# Reshaping a minibinder against a VRR-NUC domain-containing protein

The target was a VRR-NUC domain-containing protein from Bacteroidales.

Target sequence: MRYKKPELIKQLERALLEQKRLKYPNIPDECLAPITHTDKTANGLTKAIIAFIKLRGGQAERITSSGRVIQHRGRATYIPGTSTNGTADISATIKGRSVKIEVKIGADRQSPAQIAYQKAIEKAGGLYVIAKDFTTFCAWYRKMYN

Starting binder sequence: MIMEILEEARKEKEKTTYEEYKMYKELYAESKEKENLSNDELFDLEEIIDELFEASLELWERQ

Folding the sequences together gives this model.
Amino acid sequence: MRYKKPELIKQLERALLEQKRLKYPNIPDECLAPITHTDKTANGLTKAIIAFIKLRGGQAERITSSGRVIQHRGRATYIPGTSTNGTADISATIKGRSVKIEVKIGADRQSPAQIAYQKAIEKAGGLYVIAKDFTTFCAWYRKMYN
Amino acid sequence: MIMEILEEARKEKEKTTYEEYKMYKELYAESKEKENLSNDELFDLEEIIDELFEASLELWERQ
Repeated sequence: MRYKKPELIKQLERALLEQKRLKYPNIPDECLAPITHTDKTANGLTKAIIAFIKLRGGQAERITSSGRVIQHRGRATYIPGTSTNGTADISATIKGRSVKIEVKIGADRQSPAQIAYQKAIEKAGGLYVIAKDFTTFCAWYRKMYN
Repeated sequence: MIMEILEEARKEKEKTTYEEYKMYKELYAESKEKENLSNDELFDLEEIIDELFEASLELWERQ
């Protein structure tokens, strides 16, 4: 069975393209890369959620669980991981609230460390959400911020 | 056409940034075929590719 891209992902793609056109008015449309998103994979859903939050005026960034070295433009850069086991995949600030978002594709379940992390975030007054697809995440967002 | 646009924006830095973007896109495709990178590494590589492409657009847009 082929994956069918949700309408909300298509709407996100169109909105992001319009933002890019406004940012680069002197670049022909065919030279702006197509903006494509998917919620078929964990990486894809993570990227789509981050893009959506930023489009709506929020702050969001990916959480990397372990430190790593990456090469960029001939320079090695160390990107530190988090100090907390079981962290979510995305850390965001939306309308003054701390939001942690865990991406779970398919039958994936929270580990015990992730459950403990969730409890710590909620005890501190933050929001924790598990996103299994983009449509369900957007429904949660609308309920919390409409 | 991409080649026409590159010729119009012929600045040494713009060309170098776009060539670096293409290099990382090739690395990404090769890495997916070989299945030798983790999902986190693939995510980071995609971010580098997106940043390089964006930088090339910024260089082109400035005059």

All structures and effects described here were predicted by computation, and none was measured in an experiment.

## Along the binder's fourth helix

Round 1 applied E46M/W60V to the binder's fourth helix, where Glu46 formed a salt bridge with target Lys47 and Trp60 lay against target Ile27, Pro28 and Cys31. Predicted affinity fell sharply, and the starting design remained the incumbent, the best design so far. The variant had no reliable docked position. Losing a charge pair, shrinking a large nonpolar side chain, or both could have been responsible.

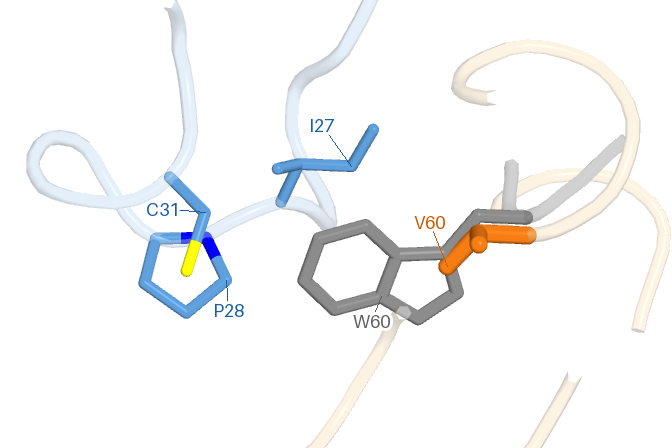
W60V by target Ile27, Pro28 and Cys31, with the variant overlaid on the earlier pose, the old side chain gray, the new one orange and target residues blue. These views use one predicted model apiece and draw its polar contacts as dashes; the discussion ignores those that don't recur across predictions.

Round 2 tried F43L/F53W. Binder Phe43 nestled among target Asn43, Thr46, Lys47 and Arg62, while Phe53 touched target Leu32 and Ala33. With this pair included, the binder was predicted to outbind the incumbent, and both swaps were carried forward. Leu43 kept the same neighbors, and Trp53 retained Ala33. The pose shifted, letting binder Glu20 hydrogen-bond to target Gln71 and binder Met23 meet Gln71 and Gly74. The benefit may have come from this reseating, though neither swap could be credited alone.

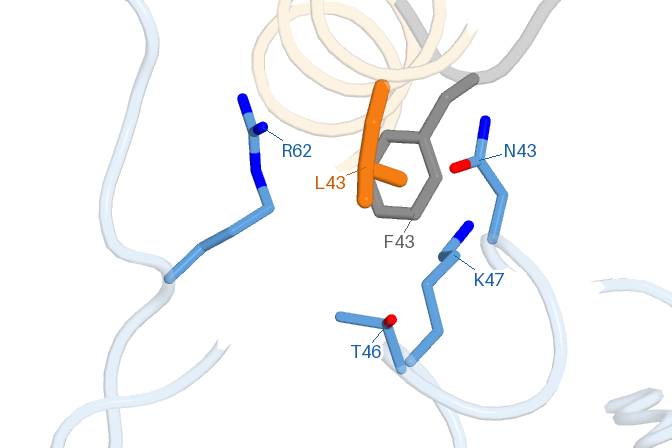
F43L among target Asn43, Thr46, Lys47 and Arg62.

Round 3 made the single swap L57I, at a leucine surrounded by target Lys20, Tyr24, Ile27 and Leu32. The computation predicted much weaker binding, so the incumbent stayed. No dependable complex emerged. Isoleucine is as large and as hydrophobic as leucine, but it branches next to the backbone and suits a helix less well, which suggested that shape mattered here as well as greasiness.

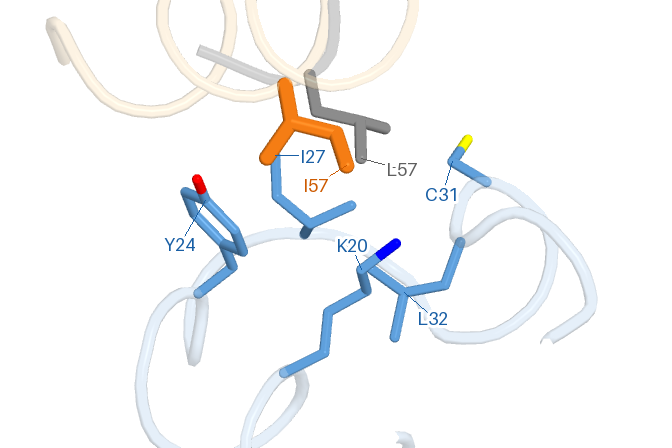
L57I beside target Lys20, Tyr24, Ile27, Cys31 and Leu32.

Round 4 introduced E46R/E61R. Binder Glu46 paired with target Lys47, while Glu61 rested along target Tyr24, Pro25 and Asn26, hydrogen-bonding to the side chain and backbone of Asn26. The swaps seemed to diminish predicted affinity severely and were dropped. The variant could not be placed on the target with confidence. An arginine facing Lys47 would turn attraction into repulsion, a plausible cause, although the second reversal may have contributed.

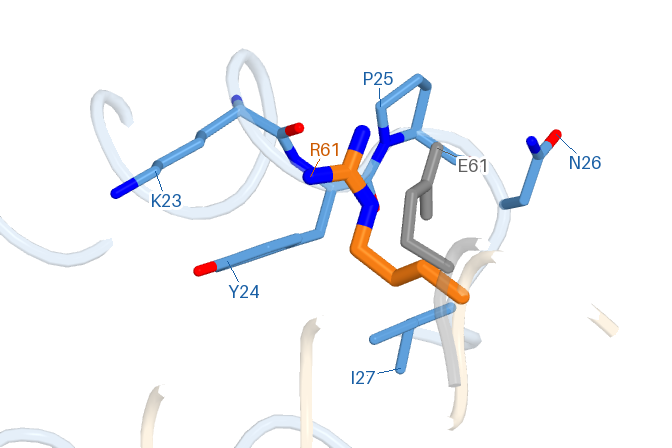
E61R near target Lys23, Tyr24, Pro25, Asn26 and Ile27, with the variant overlaid on the earlier pose.

Round 5 tested N39H near the start of the helix, where binder Asn39 made a backbone hydrogen bond to target Asn43. The predicted effect on binding was an impairment, and asparagine was retained. His39 preserved the bond, as a backbone contact can, but a hydrogen bond between binder Tyr24 and target Gln71 disappeared. The local contacts did not explain the decline.

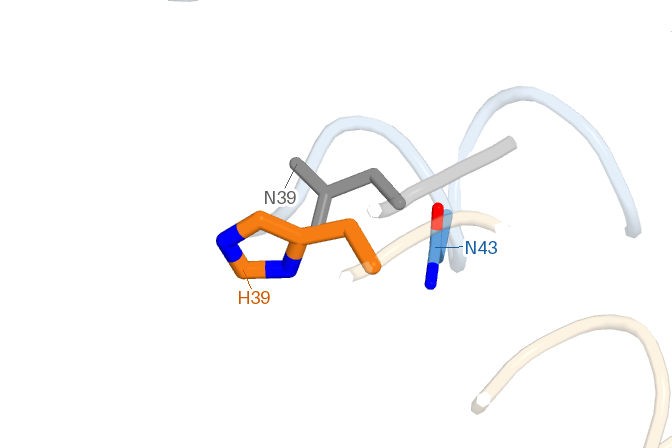
N39H next to target Asn43.

Round 6 combined L45I/E54Y. Binder Leu45 touched target Tyr78, and Glu54 formed a salt bridge with target Lys23 while leaning on and hydrogen-bonding to target Tyr24. Predicted affinity was reduced, leaving the incumbent in place. Ile45 had no stable partner, and Tyr54 met only target Lys20. The pose moved, giving up the Gln71 and Gly74 contacts while gaining others, including binder Glu7 against target Ile70. These probably failed to repay the lost charge pairing and packing.

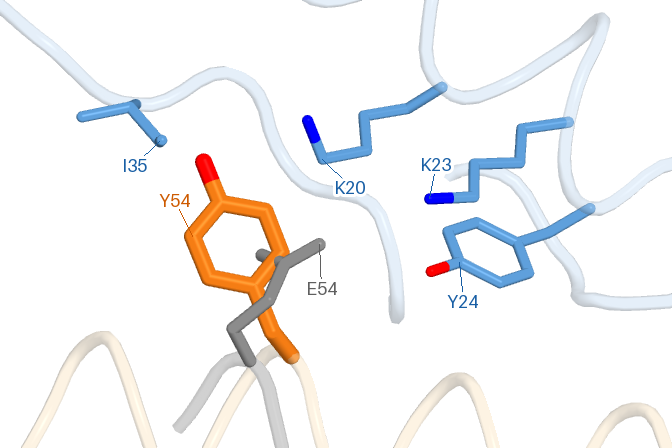
E54Y with target Lys20, Lys23, Tyr24 and Ile35.

## The third helix and the edges of the contact surface

Round 7 placed K32P in the binder's third helix, at a lysine with no lasting contact with the target. With this swap, the binder was expected to outbind the incumbent by a wide margin, and it became the new incumbent, carrying F43L/F53W/K32P.

Pro32 made no lasting contact either, but the pose changed. Binder Tyr18 met target Cys31, binder Asn39 settled against target Asn43, and binder Trp53 reached target Lys20, while Glu20 and Met23 let go of the target's Gln71 region. Proline restricts the backbone and disrupts helices, so it may have acted indirectly, altering how the binder presented its helices.

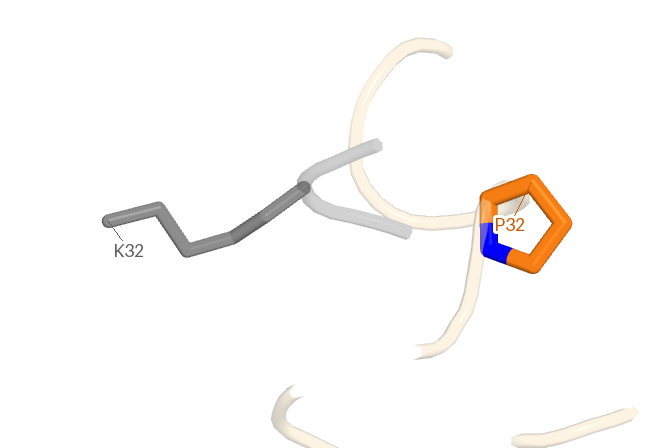
K32P, with the old binder overlaid on the new pose and no target residue close enough to be drawn.

Round 8 used E61A to trim the binder glutamate that lay along target Tyr24, Pro25 and Asn26 and hydrogen-bonded to Asn26. Binding was predicted to stay about the same, and the swap was not adopted. Ala61 touched only Tyr24, and binder Glu54 lost its links to target Lys23 and Tyr24. Meanwhile, binder Lys25 and Trp53 picked up target Pro34. Either these gains compensated, or the lost polar bonds were worth little, as is common where water competes for them.

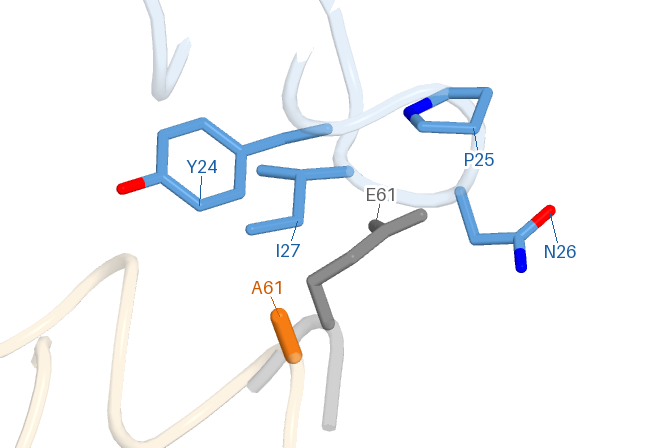
E61A alongside target Tyr24, Pro25, Asn26 and Ile27.

Round 9 examined E41R, at a binder glutamate that only grazed target Arg68. The swap seemed to leave predicted affinity intact, so the incumbent stood. Arg41 lay against Arg68 and hydrogen-bonded to target Ser66 and the backbone of Gly67, but it also brought positive charge close to target Arg62. The new bonds and the repulsion may have canceled out.

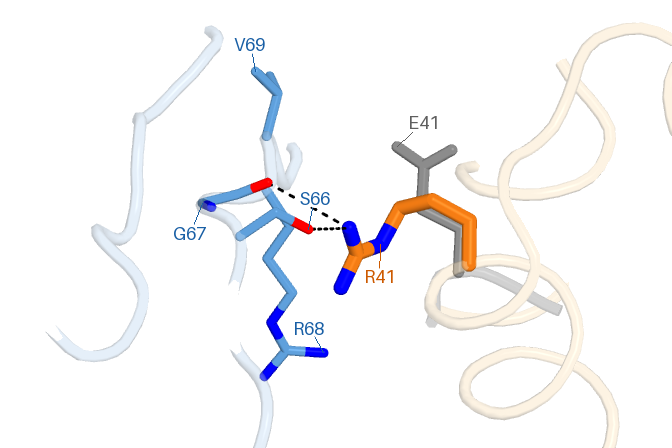
E41R by target Ser66, Gly67, Arg68 and Val69.

## Facing the target's Tyr24 and Arg62 patches

Round 10 paired D40I/L57V. Binder Asp40 held target Arg62 through a salt bridge and a backbone hydrogen bond, and Leu57 fitted against target Tyr24, Ile27 and Leu32. The prediction was a major impairment, and both swaps were discarded. Ile40 merely brushed Arg62 and Arg68, while the shorter Val57 no longer reached Leu32. Binder Trp53 and Glu54 also lost some contacts, despite small gains nearby. Either swap could have done the damage, though valine shares the early branching of the isoleucine in round 3.

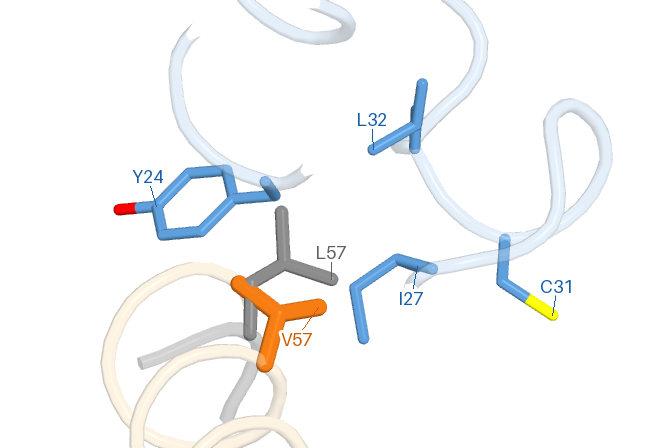
L57V with target Tyr24, Ile27, Cys31 and Leu32.

Round 11 shortened binder Glu58, which rested on target Tyr24, with E58D. Predicted affinity was essentially unchanged, and the incumbent was kept. Asp58 still touched the tyrosine and added a hydrogen bond to it, while binder Glu54 stopped packing against that residue. This looked like an even trade around the same ring.

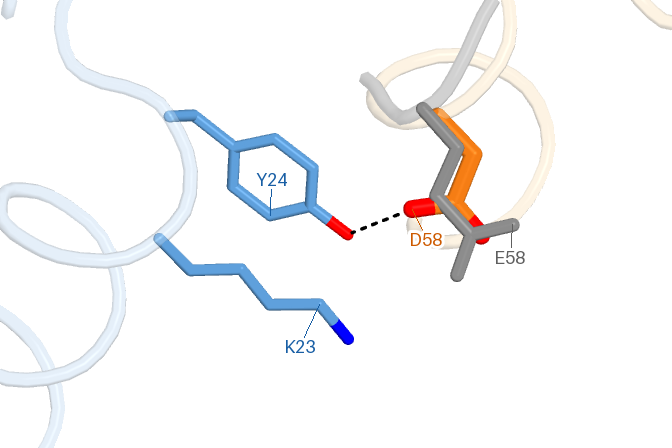
E58D near target Lys23 and Tyr24.

Round 12 tried L43D, at the binder leucine seated among target Asn43, Thr46, Lys47 and Arg62. With this swap, the binder was predicted to fall far short of the incumbent, which stayed. The modelling found no trustworthy pose. An acid might look suitable beside lysine and arginine, but those residues also have long hydrocarbon stems. Leucine probably covered these, whereas a short, charged aspartate would pack poorly and be costly to remove from water.

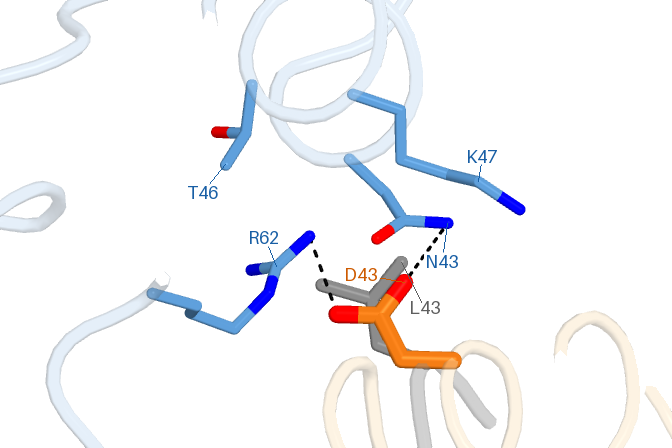
L43D amid target Asn43, Thr46, Lys47 and Arg62.

Round 13 put the opposite charge in the same site with L43K, again replacing the leucine's contacts with Asn43, Thr46, Lys47 and Arg62. This was predicted to weaken binding greatly, and leucine was kept. Lys43 found no consistent partner. Binder Asn39 and Asp40 lost their backbone hydrogen bonds to target Asn43 and Arg62, although binder Trp53 gained target Pro34. With both charges faring badly, the site appeared to need a nonpolar side chain.

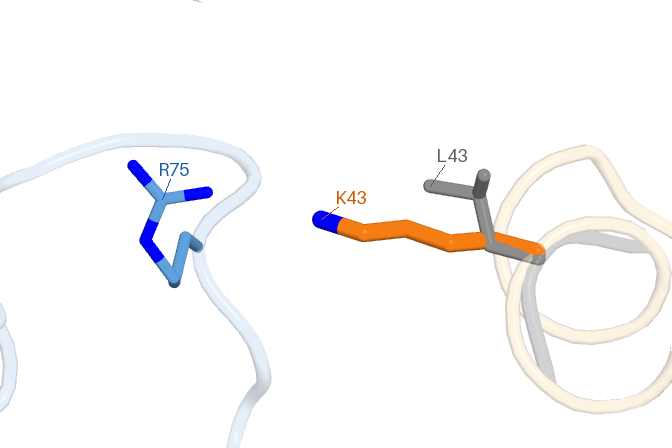
L43K with target Arg75, the old binder overlaid on the new pose.

Round 14 brought in W53E/E54W. Binder Trp53 lay against target Lys20, Leu32 and Ile35 and hydrogen-bonded to the backbone of Cys31. Binder Glu54 formed salt bridges with target Lys20 and Lys23, and both touched and hydrogen-bonded to target Tyr24. The exchange seemed to lower modelled affinity and was not retained.

Glu53 paired with Lys20, and Trp54 leaned on Lys20 and Tyr24. Binder Glu58 gained a hydrogen bond to that tyrosine, but binder Tyr18 lost target Cys31 and Trp60 lost target Pro28. The original order probably matched the surface better, with the ring toward hydrophobic residues and the acid toward the lysines.

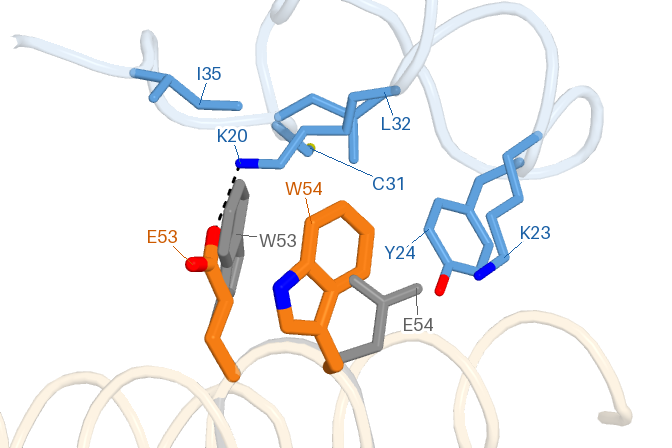
W53E/E54W facing target Lys20, Lys23, Tyr24, Cys31, Leu32 and Ile35.

Round 15 tested W60K, where the binder's tryptophan covered target Ile27, Pro28 and Cys31. The prediction was a wash, so Trp60 remained. Lys60 still touched Ile27 and Cys31, while binder Leu57 gained Cys31 and Glu61 gained Ile27. Lysine's long stem may have replaced enough of the ring's surface. Tryptophan thus appeared dispensable, though this did not establish whether the short valine of round 1 was tolerable.

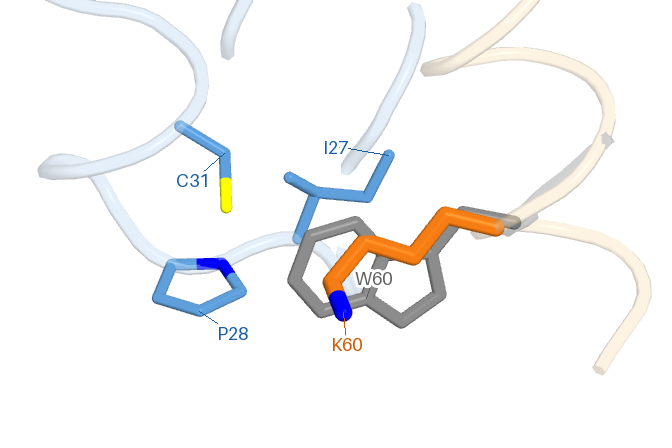
W60K against target Ile27, Pro28 and Cys31.

## The first helix and the middle of the fourth

Round 16 made the swaps E4R/L42Q. Glu4, in the binder's first helix, hydrogen-bonded to the backbone of target Arg73, and binder Leu42 had only glancing contact with target Asn43. Predicted affinity declined, and the incumbent held. Arg4 had no persistent contact, while Gln42 remained as marginal as the leucine. The lost hydrogen bond was the visible suspect, but a polar residue at 42 could also have disturbed the binder's own packing.

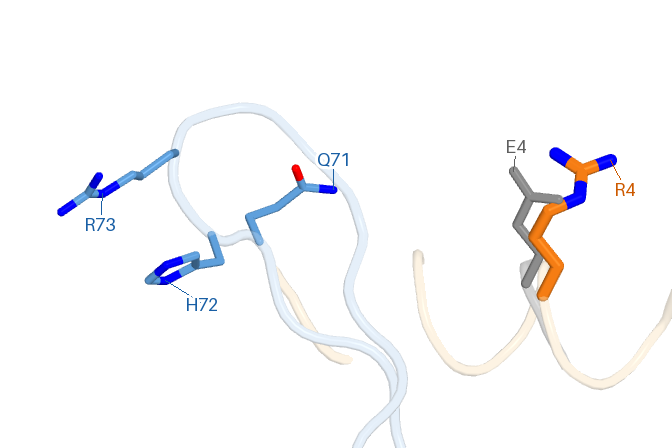
E4R near target Gln71, His72 and Arg73.

Round 17 applied L43S/E46Q. Binder Leu43 sat among target Asn43, Thr46, Lys47 and Arg62, and Glu46 formed its salt bridge to that same lysine. A binder with both swaps was expected to underperform the incumbent badly, and neither was kept. No convincing bound arrangement was found. Serine offers little nonpolar surface and glutamine lacks the charge, so both ways of holding Lys47 were probably compromised at once.

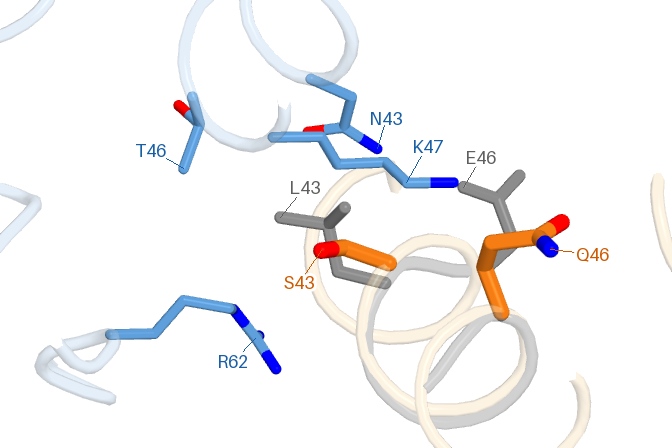
L43S/E46Q by target Asn43, Thr46, Lys47 and Arg62, with the variant overlaid on the earlier pose.

Round 18 combined E4L/E54Y, replacing the binder glutamate bonded to the backbone of target Arg73 and the one engaging target Lys20, Lys23 and Tyr24. The computation predicted far weaker binding, and the incumbent was unchanged. Leu4 made no regular contact, and Tyr54 only skimmed Lys20 and Tyr24. The pose shifted, and binder Glu61 lost its hold on target Asn26. Removing acids from these basic surroundings was a likely cause, although their shares could not be separated.

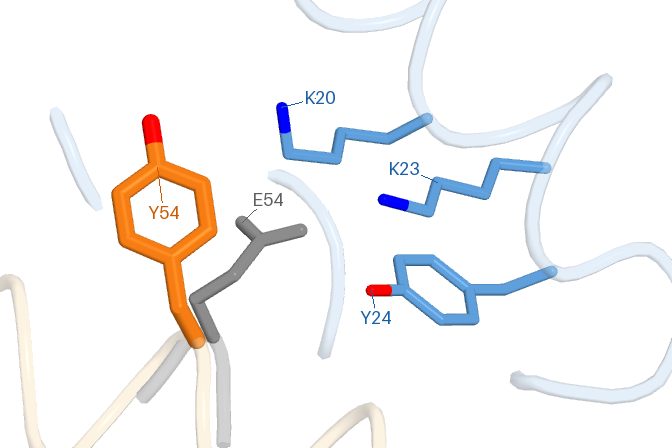
E54Y beside target Lys20, Lys23 and Tyr24.

Round 19 tried E41Y/E47R. Binder Glu41 lightly touched target Arg68, and Glu47 formed a salt bridge with target Arg62. The pair seemed to diminish predicted affinity drastically and was set aside. The variant's placement on the target was too uncertain to read contacts from. Since position 41 had tolerated arginine, suspicion fell more on Arg47, which would confront Arg62 with a like charge. A poor fit of tyrosine at 41 remained possible.

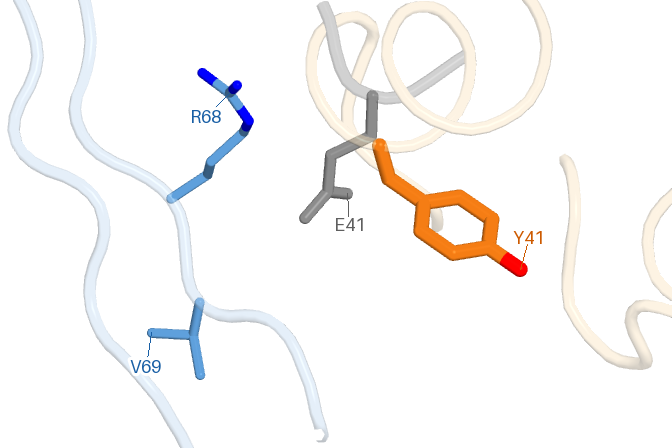
E41Y near target Arg68 and Val69, with the variant overlaid on the earlier pose.

## The interface as a whole

The best design was the incumbent from round 7, carrying K32P/F43L/F53W. It had a confidently modelled interface and was predicted to bind far better than the starting design.

Final binder sequence: MIMEILEEARKEKEKTTYEEYKMYKELYAESPEKENLSNDELLDLEEIIDELWEASLELWERQ

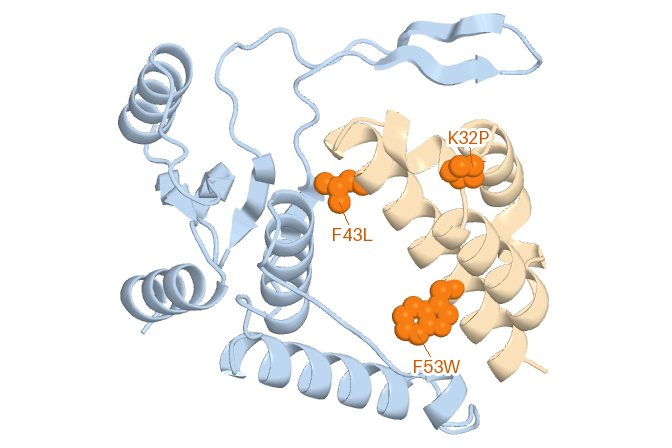
The final complex, with the target pale blue, the binder pale orange and side chains that differ from the start shown as orange spheres.

The predictions favored a fourth helix with hydrophobic anchors at binder positions 43 and 57, and single swaps gave direct evidence for both. Position 43, among target Asn43, Thr46, Lys47 and Arg62, accommodated leucine or phenylalanine but neither aspartate nor lysine. Position 57, against target Tyr24, Ile27 and Leu32, preferred leucine even to isoleucine. An aromatic residue at 53 also appeared to suit the patch around target Leu32.

Around these anchors, the predictions favored acids facing the target's basic residues: binder Asp40, Asp44 and Glu47 toward Arg62, Asp44 also toward Arg68, Glu46 toward Lys47, and Glu54 toward Lys20 and Lys23. Binder Glu4, by the backbone of target Arg73, may have helped too. This evidence was less direct, because Asp44 was never changed and the others were changed only alongside a second swap.

Binder positions 41, 58, 60 and 61 each accepted a substitution with little predicted effect, and extra hydrogen bonds at 41 and 58 brought no net gain. Asn39 was preferred to histidine, and Pro32 was strongly favored, apparently for its effect on the pose. Overall, the predictions favored keeping that proline and the anchors, while avoiding charged or small polar residues at 43, early-branching side chains at 57, and neutral or positive replacements for the acids that pair with the target's lysines and arginines.